Biochemist: The target is a CsbD family protein from Mycobacteriales, and the site is a mostly helical surface where valines and alanines lie among charged side chains. How does a minibinder cover such small nonpolar groups while accommodating the charges beside them?

The target sequence is: MSDKNAAQDAVKGVVEGAKGKVKEAVGTVTGRDDMIREGHAQQDKAESQRDAAKKEAQAEQARAEAHIDEQRQKADQDPES

The starting binder is: SISKKLPEEFVDDIMDILRPNLGLSPKKYNKYRKKLIKAAEKADSPETFIDLVEDIFDVIEEILKEKGISKKLRKSAKKELEEEIAEVVEALQ

The two are predicted to dock like this:
């Protein structure tokens, strides 16, 4: 479930980054510094969006690993009970 | 899997950047949009989404050539767009 949401968020970050890069490229070839700056800002936002999606996926993995470790610890404690 | 609406919205957003800033005629706008929408309709996986991004960047290069942008500037723009492809591949793996 969370992998599907993270993949969707990653694609949104890619879309924003690509749009920003296109603005930068078009601004560069047309000599529009305002468009270059807008493209850079959009790329920075896209990087933050992708970083957030990556951190969410990592947090989900860490929660799953902690749950598995907790189950193993309980199993080790119970055999003598 | 990737939402099917997102690739088509992406194409339209790109075309909204290109048309006014590169001065596309209605005929050229419709030509390139139609090509890219076909690619967007196929973009249902990371691989096919990367293909869509590549097609978008190829269209941009073609437009810049048609507009007479210098070879030096076109090479610079192409290099930046190719670097973005590498970032897209990394993000979607």
């Amino acid at each position: 479930m969370s992998d599907k949401n993270a993949a969707q968020d990653a694609v949104k970050g890619v879309v924003e980054g690509a749009k920003g890069k296109v603005k930068e490229a078009v601004g560069t070839v047309t000599g529009r510094d305002d468009m270059i700056r807008e493209g850079h800002a959009q790329q920075d936002k896209a990087e933050s969006q992708r970083d957030a999606a990556k951190k969410e996926a990592q947090a989900e993995q860490a929660r799953a690993e902690a749950h598995i470790d907790e189950q193993r610890q309980k199993a080790d404690q119970d055999p003598e009970s | 899997s990737i939402s099917k609406k997102l690739p088509e919205e992406f194409v339209d957003d790109i075309m909204d950047i290109l048309r006014p800033n590169l001065g596309l005629s209605p005929k050229k706008y419709n030509k390139y949009r139609k090509k890219l929408i076909k690619a967007a309709e196929k973009a249902d996986s990371p691989e096919t989404f990367i293909d869509l991004v590549e097609d978008i960047f190829d269209v941009i290069e073609e437009i810049l050539k048609e507009k007479g942008i210098s070879k030096k500037l076109r090479k610079s723009a192409k290099k930046e767009l190719e670097e973005e492809i590498a970032e897209v591949v990394e993000a979607l793996q």

Structural biologist: All the structures and binding effects we discuss are computed, not measured. Each mutant is built on the current lead and compared with it, beginning with the starting binder.

Biochemist: What does E84→R + A91→G do to the binder?

Structural biologist: Predicted affinity falls sharply. Binder E84, in helix 4, lies against target A18 and K21 and hydrogen bonds to the A18 backbone, while A91 only grazes the target. The mutant cannot be placed reliably, so charge repulsion from arginine and helix loosening by glycine are only possibilities.

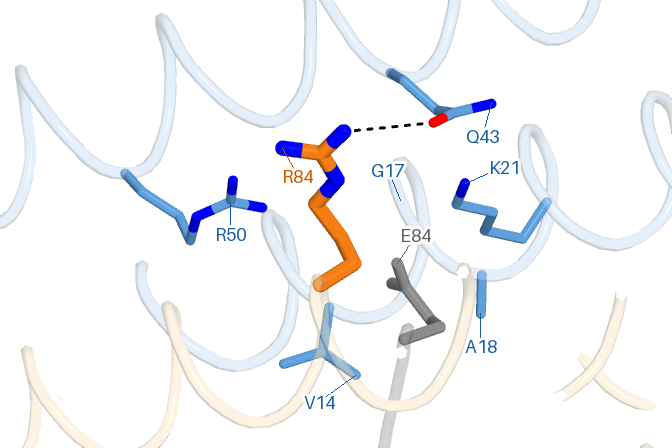
E84→R near target V14, A18, K21 and R50, with the old side chain gray, the new one orange and target residues blue. The close-ups each come from a single predicted structure, whose polar contacts are dashed; a bond that most other predictions lack is treated as absent in the text.

Biochemist: And I17→Y + L64→M?

Structural biologist: Predicted affinity holds about level. In helix 1, tyrosine keeps target K23 and trades K19 for V26 and M35. In helix 3, methionine adds target A25 and V26 to V29. Touching more residues brings no evident advantage here.

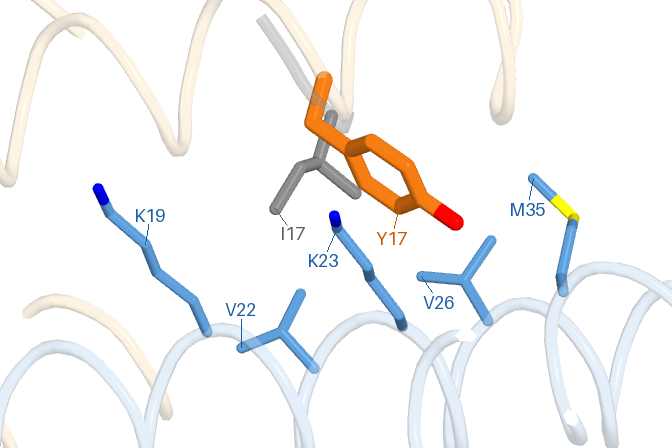
I17→Y beside target K19, K23, V26 and M35.

Biochemist: What about L18→N + L73→G?

Structural biologist: That pair is expected to reduce affinity greatly. Binder L18 brushes target V22 and V26, and L73 rests on target V29. No dependable binding arrangement emerges afterward. Removing both leucines may weaken the binder's own packing.

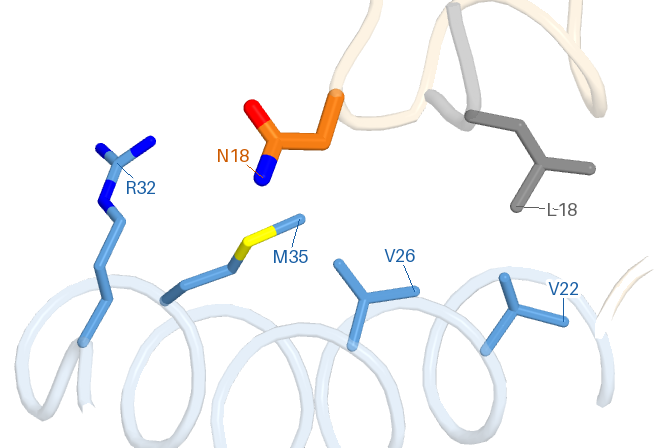
L18→N overlaid on the earlier pose, near target V22, V26, R32 and M35.

Biochemist: How does D13→P + F49→Y fare?

Structural biologist: Predicted affinity falls steeply. Proline loses the salt bridge to target K19 and may distort helix 1. Binder F49 covers target V11, V14 and V15, whereas tyrosine scarcely reaches V14, perhaps because its hydroxyl is costly to bury. Either mutation could be responsible.

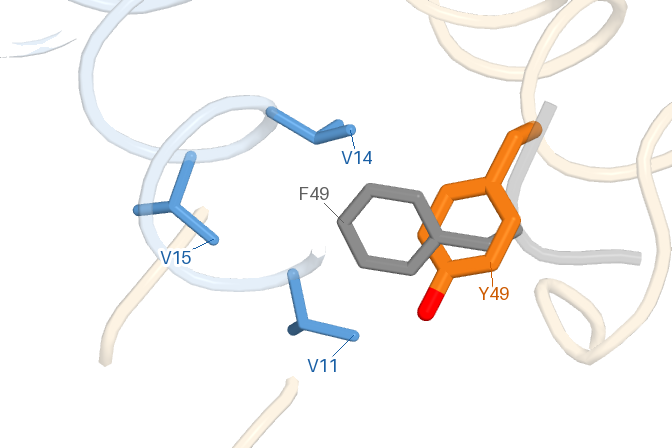
F49→Y with target V11, V14 and V15.

Biochemist: What happens with S3→K + E84→M?

Structural biologist: Little changes in predicted affinity. Loop position 3 loses a faint contact with target Q8. Methionine gives up the backbone hydrogen bond and settles against target V14 and R50, suggesting that this bond is replaceable.

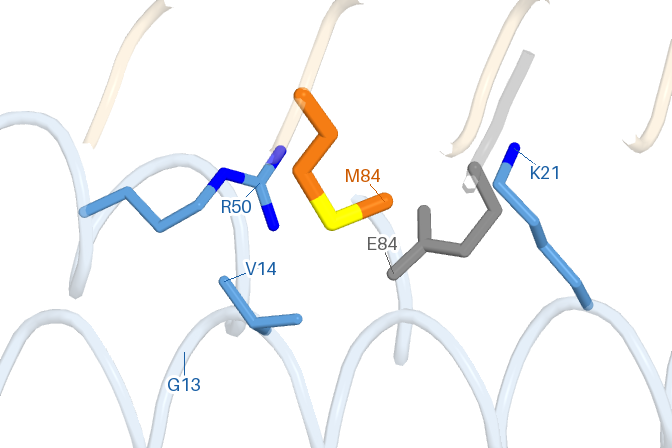
E84→M near target V14, K21 and R50, with the old binder overlaid on the new pose.

Biochemist: And F10→M + L64→Y + E84→K?

Structural biologist: These are expected to reduce affinity substantially. Binder position 10 loses target A18, K84 merely skims target G17, and the binder shifts, although Y64 hydrogen bonds to the target A25 backbone. Positive charge at 84 is again suspect, given target K21 nearby, but is not isolated.

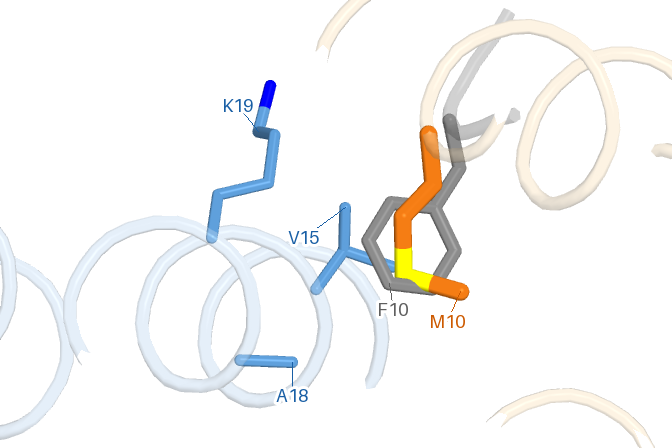
F10→M beside target V15, A18 and K19.

Biochemist: What of L18→E + F49→L + L92→F?

Structural biologist: Predicted affinity falls a long way. Binder F49 and L92 originally share target V11 and V14, while L18 hardly meets the target. With no trustworthy model of the mutant complex, I cannot separate reshaping that patch from putting a charge at 18.

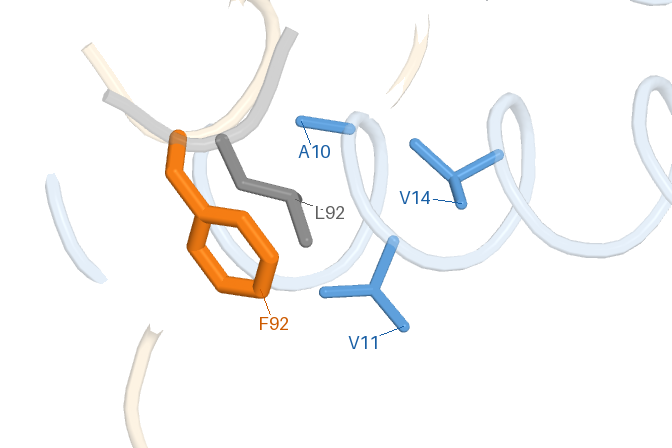
L92→F overlaid on the earlier pose, near target A10, V11 and V14.

Biochemist: How about L6→I + L64→Y + L73→Q?

Structural biologist: The combination is expected to reduce affinity. Binder position 6 moves from target V11 and V15 to K12. Positions 64 and 73 both leave target V29, with glutamine meeting T28 instead. Poorer coverage of the valines is a plausible cause.

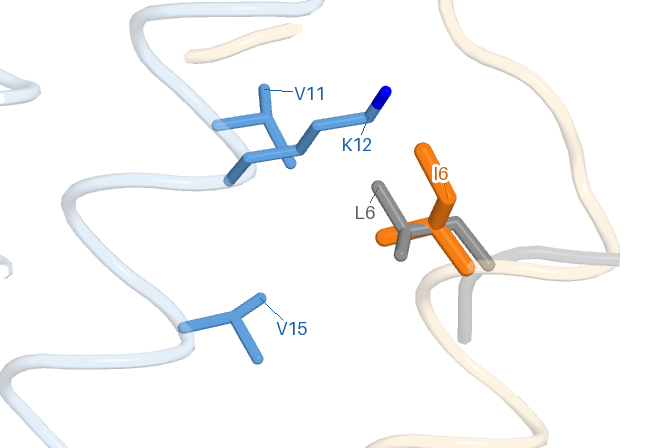
L6→I with target V11, K12 and V15.

Biochemist: What does L64→M + E80→L give?

Structural biologist: Predicted affinity rises, and this becomes the current lead. Binder E80, in helix 4, sits near the like charge of target E24. Leucine instead nestles against target K21, E24 and A25, and binder E83 gains a salt bridge to K21. M64 covers target V26 as well as V29. Since L64→M appears earlier in a neutral pair, replacing repulsion with nonpolar packing at 80 is the likelier explanation, though unproven.

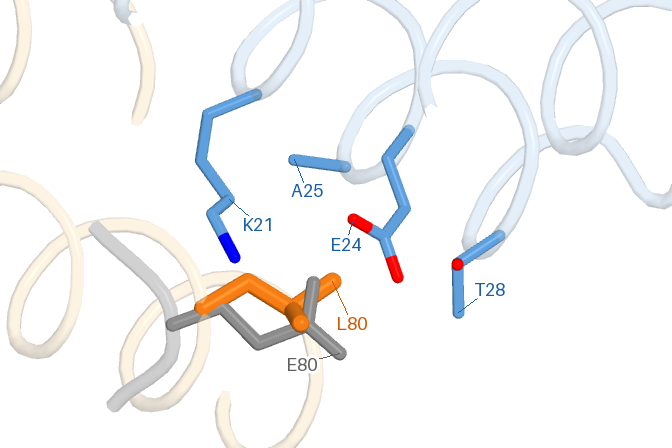
E80→L beside target K21, E24, A25 and T28.

Biochemist: And S3→P + E87→I + A91→T on that lead?

Structural biologist: They are expected to enhance affinity, and all three join the current lead. Proline sits more closely against target Q8. Isoleucine exchanges a salt bridge with target R50 for packing against it, and threonine turns glancing contacts with target A10, V14 and R50 into firmer ones. The branched side chains may fill space along helix 4 better, but the contributions are entangled.

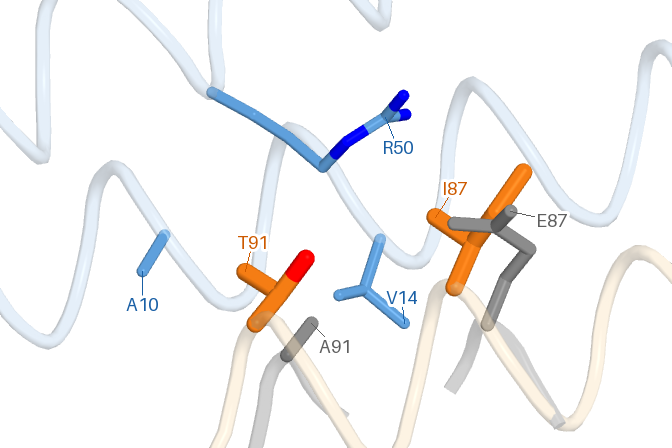
A91→T and E87→I with target A10, V14 and R50.

Biochemist: What follows from P3→M + I17→H + E84→Q?

Structural biologist: Predicted affinity stays much the same. Methionine lets go of target Q8, and histidine keeps target K23 while swapping V22 for M35. Glutamine preserves the packing at 84, moving its backbone hydrogen bond from target A18 to V14, so negative charge there seems optional.

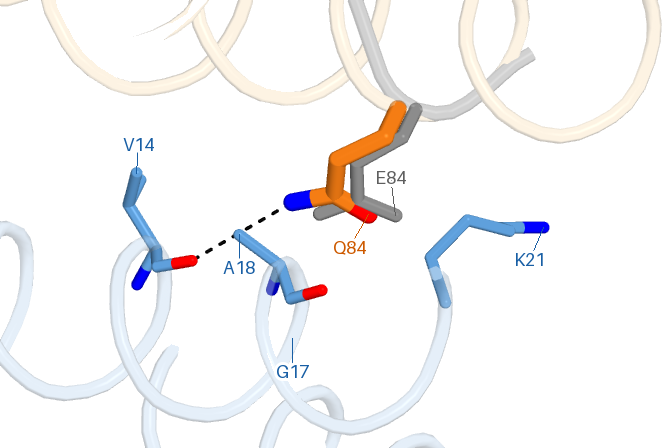
E84→Q near target V14, G17, A18 and K21.

Biochemist: And A77→W + L80→W?

Structural biologist: Predicted affinity falls heavily. Binder W77 reaches target K21 and A25 where alanine made little contact, and position 80 slides from target E24 and A25 toward G17 and A18. Binder F57, L73 and L81 lose target V22, V29 and A25, respectively. Two bulky rings probably prop the surfaces apart.

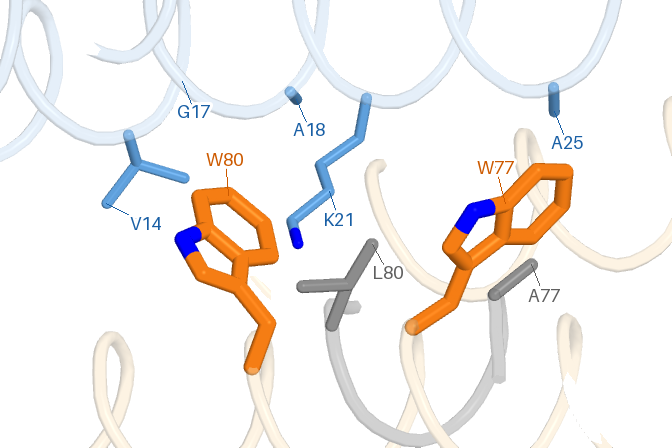
L80→W and A77→W near target G17, A18, K21 and A25, with the old binder overlaid on the new pose.

Biochemist: How does E54→K + L73→K compare?

Structural biologist: It leaves predicted affinity essentially unchanged. Binder position 54 has no lasting target contact either way. Lysine at 73 still leans on target V29, presumably using its hydrocarbon stem in place of leucine.

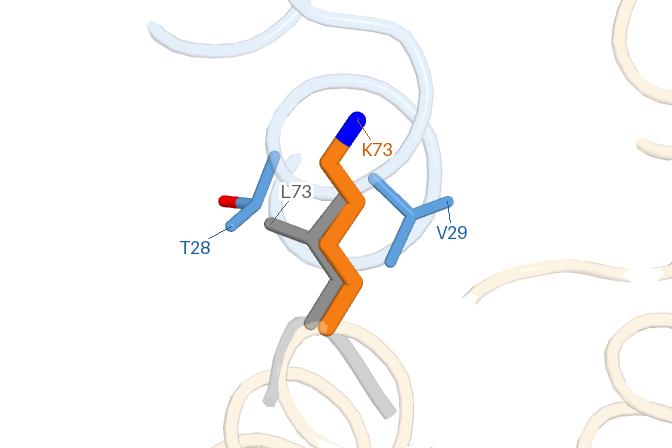
L73→K beside target T28 and V29.

Biochemist: What about K4→L + K38→R?

Structural biologist: No real shift in affinity is predicted. These binder positions, in a loop and helix 2, make no persistent contact with the target before or after, which fits that result.

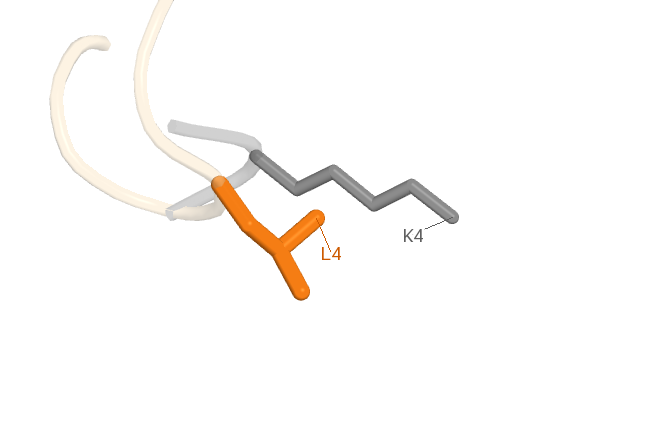
K4→L, with no target residue near enough to draw.

Biochemist: And L81→R + I87→P?

Structural biologist: This mutant is expected to reduce affinity. Arginine abandons leucine's contact with target A25, and proline retains only a trace of isoleucine's contact with target R50. Binder M64 also loses target V26. Besides the lost packing, proline may disturb helix 4.

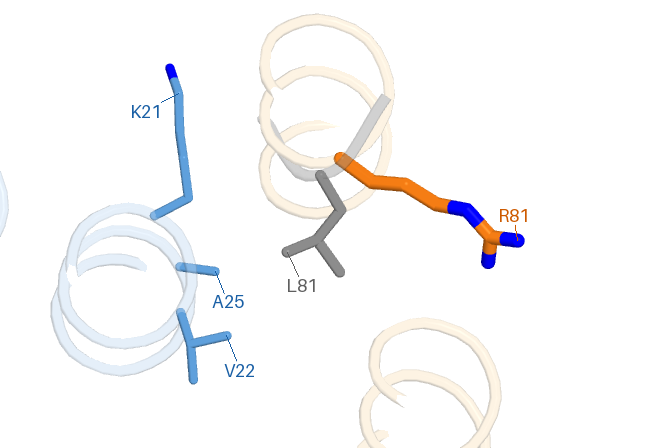
L81→R with target K21, V22 and A25.

Biochemist: What comes of I17→S + E83→R + L92→M?

Structural biologist: Predicted affinity falls. Serine hardly reaches target V22 and K23, which isoleucine covered. Arginine forfeits the salt bridge to target K21, and methionine keeps target V14 but loses A10 and V11. A new bridge from binder E84 to target K21 apparently cannot compensate.

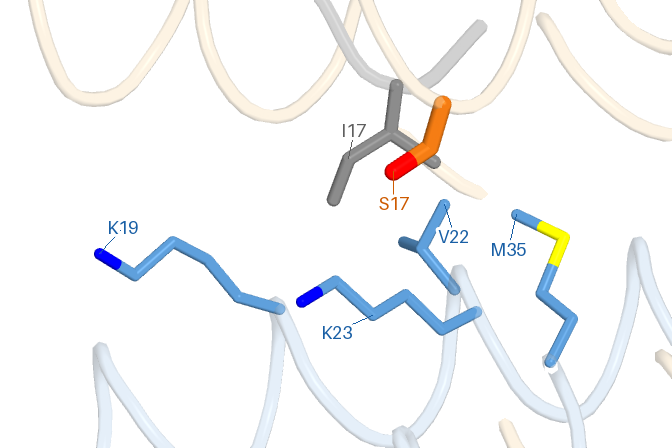
I17→S near target K19, V22, K23 and M35.

Biochemist: How about K67→Q + L73→K + K79→R?

Structural biologist: Affinity is expected to remain similar. Binder K73 again maintains the contact with target V29, while positions 67 and 79 stay polar and never steadily engage the target.

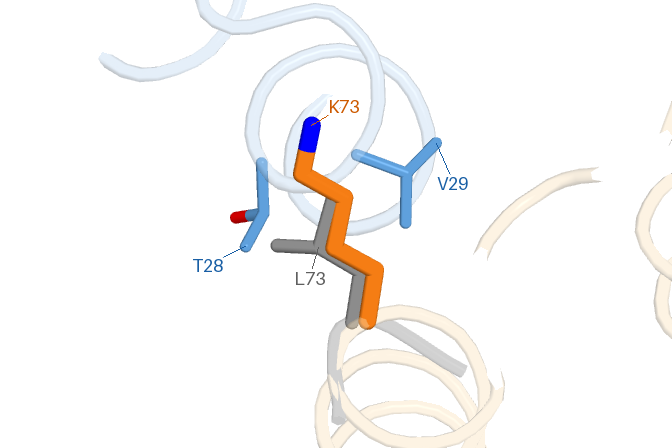
L73→K with target T28 and V29.

Biochemist: And E61→L + I63→A + L73→K?

Structural biologist: Predicted affinity is about even with the current lead. Positions 61 and 63, in helix 3, lack stable target contacts in either form, and K73 keeps target V29. Binder L22 and L92 lose target V26 and A10, respectively, at no apparent net cost.

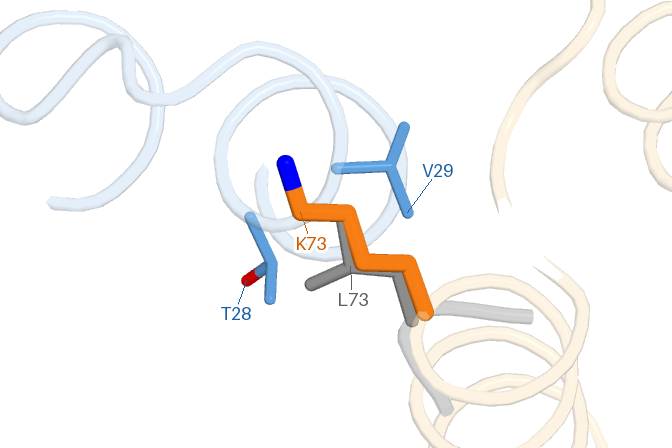
L73→K near target T28 and V29.

Biochemist: What does P3→S + K75→R do?

Structural biologist: Predicted affinity scarcely moves. Restoring serine loosens the contact with target Q8, and binder position 75 stays uninvolved. This suggests that the earlier gain owes more to E87→I + A91→T than to proline.

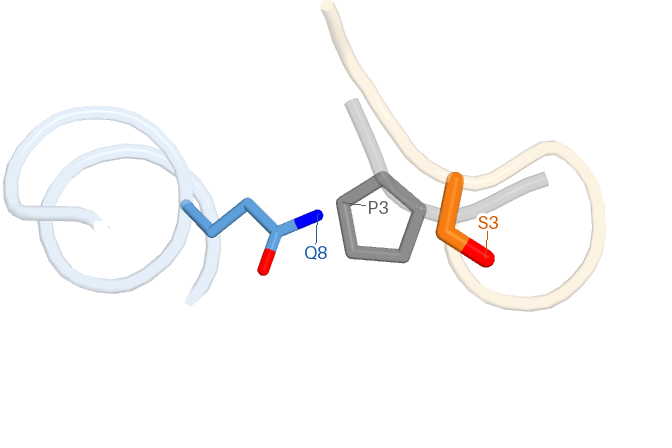
P3→S beside target Q8.

Biochemist: Which design comes out best overall?

Structural biologist: The one carrying S3→P + L64→M + E80→L + E87→I + A91→T. Its predicted affinity is far above the starting binder's, and its interface is modelled with confidence.

Its sequence is: SIPKKLPEEFVDDIMDILRPNLGLSPKKYNKYRKKLIKAAEKADSPETFIDLVEDIFDVIEEIMKEKGISKKLRKSAKKLLEEEIAIVVETLQ

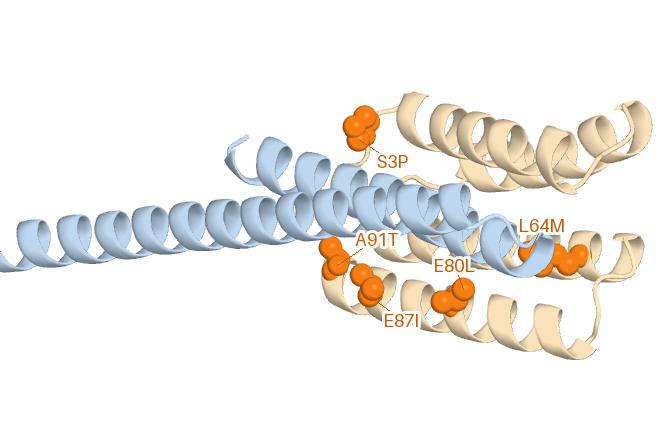
The final complex, with the target pale blue, the binder pale orange and side chains that differ from the start as orange spheres.

Biochemist: So what does this target want from a binder?

Structural biologist: The predictions favor continuous nonpolar coverage of its valines. Binder L6, F10, F49, V88 and L92 cover the patch of target V11, V14 and V15. Binder I14, I17, F57 and I60 surround target V22, while binder L22, M64, I69 and L73 cover target V26 and V29.

Along helix 4, they favor moderately sized, uncharged side chains: leucines at 80 and 81, and isoleucine at 87 together with threonine at 91. Acidic groups fit where binder D13 and E83 meet target K19 and K21. There is latitude for tyrosine or histidine at binder position 17, lysine at 73, and methionine or glutamine at 84.

They argue against an acid facing target E24, positive charge at binder positions 81, 83 or 84, polar replacements for binder L18, paired tryptophans at 77 and 80, and proline or glycine within the contacting helices. Those cautions come from combined mutations, so each remains an inference.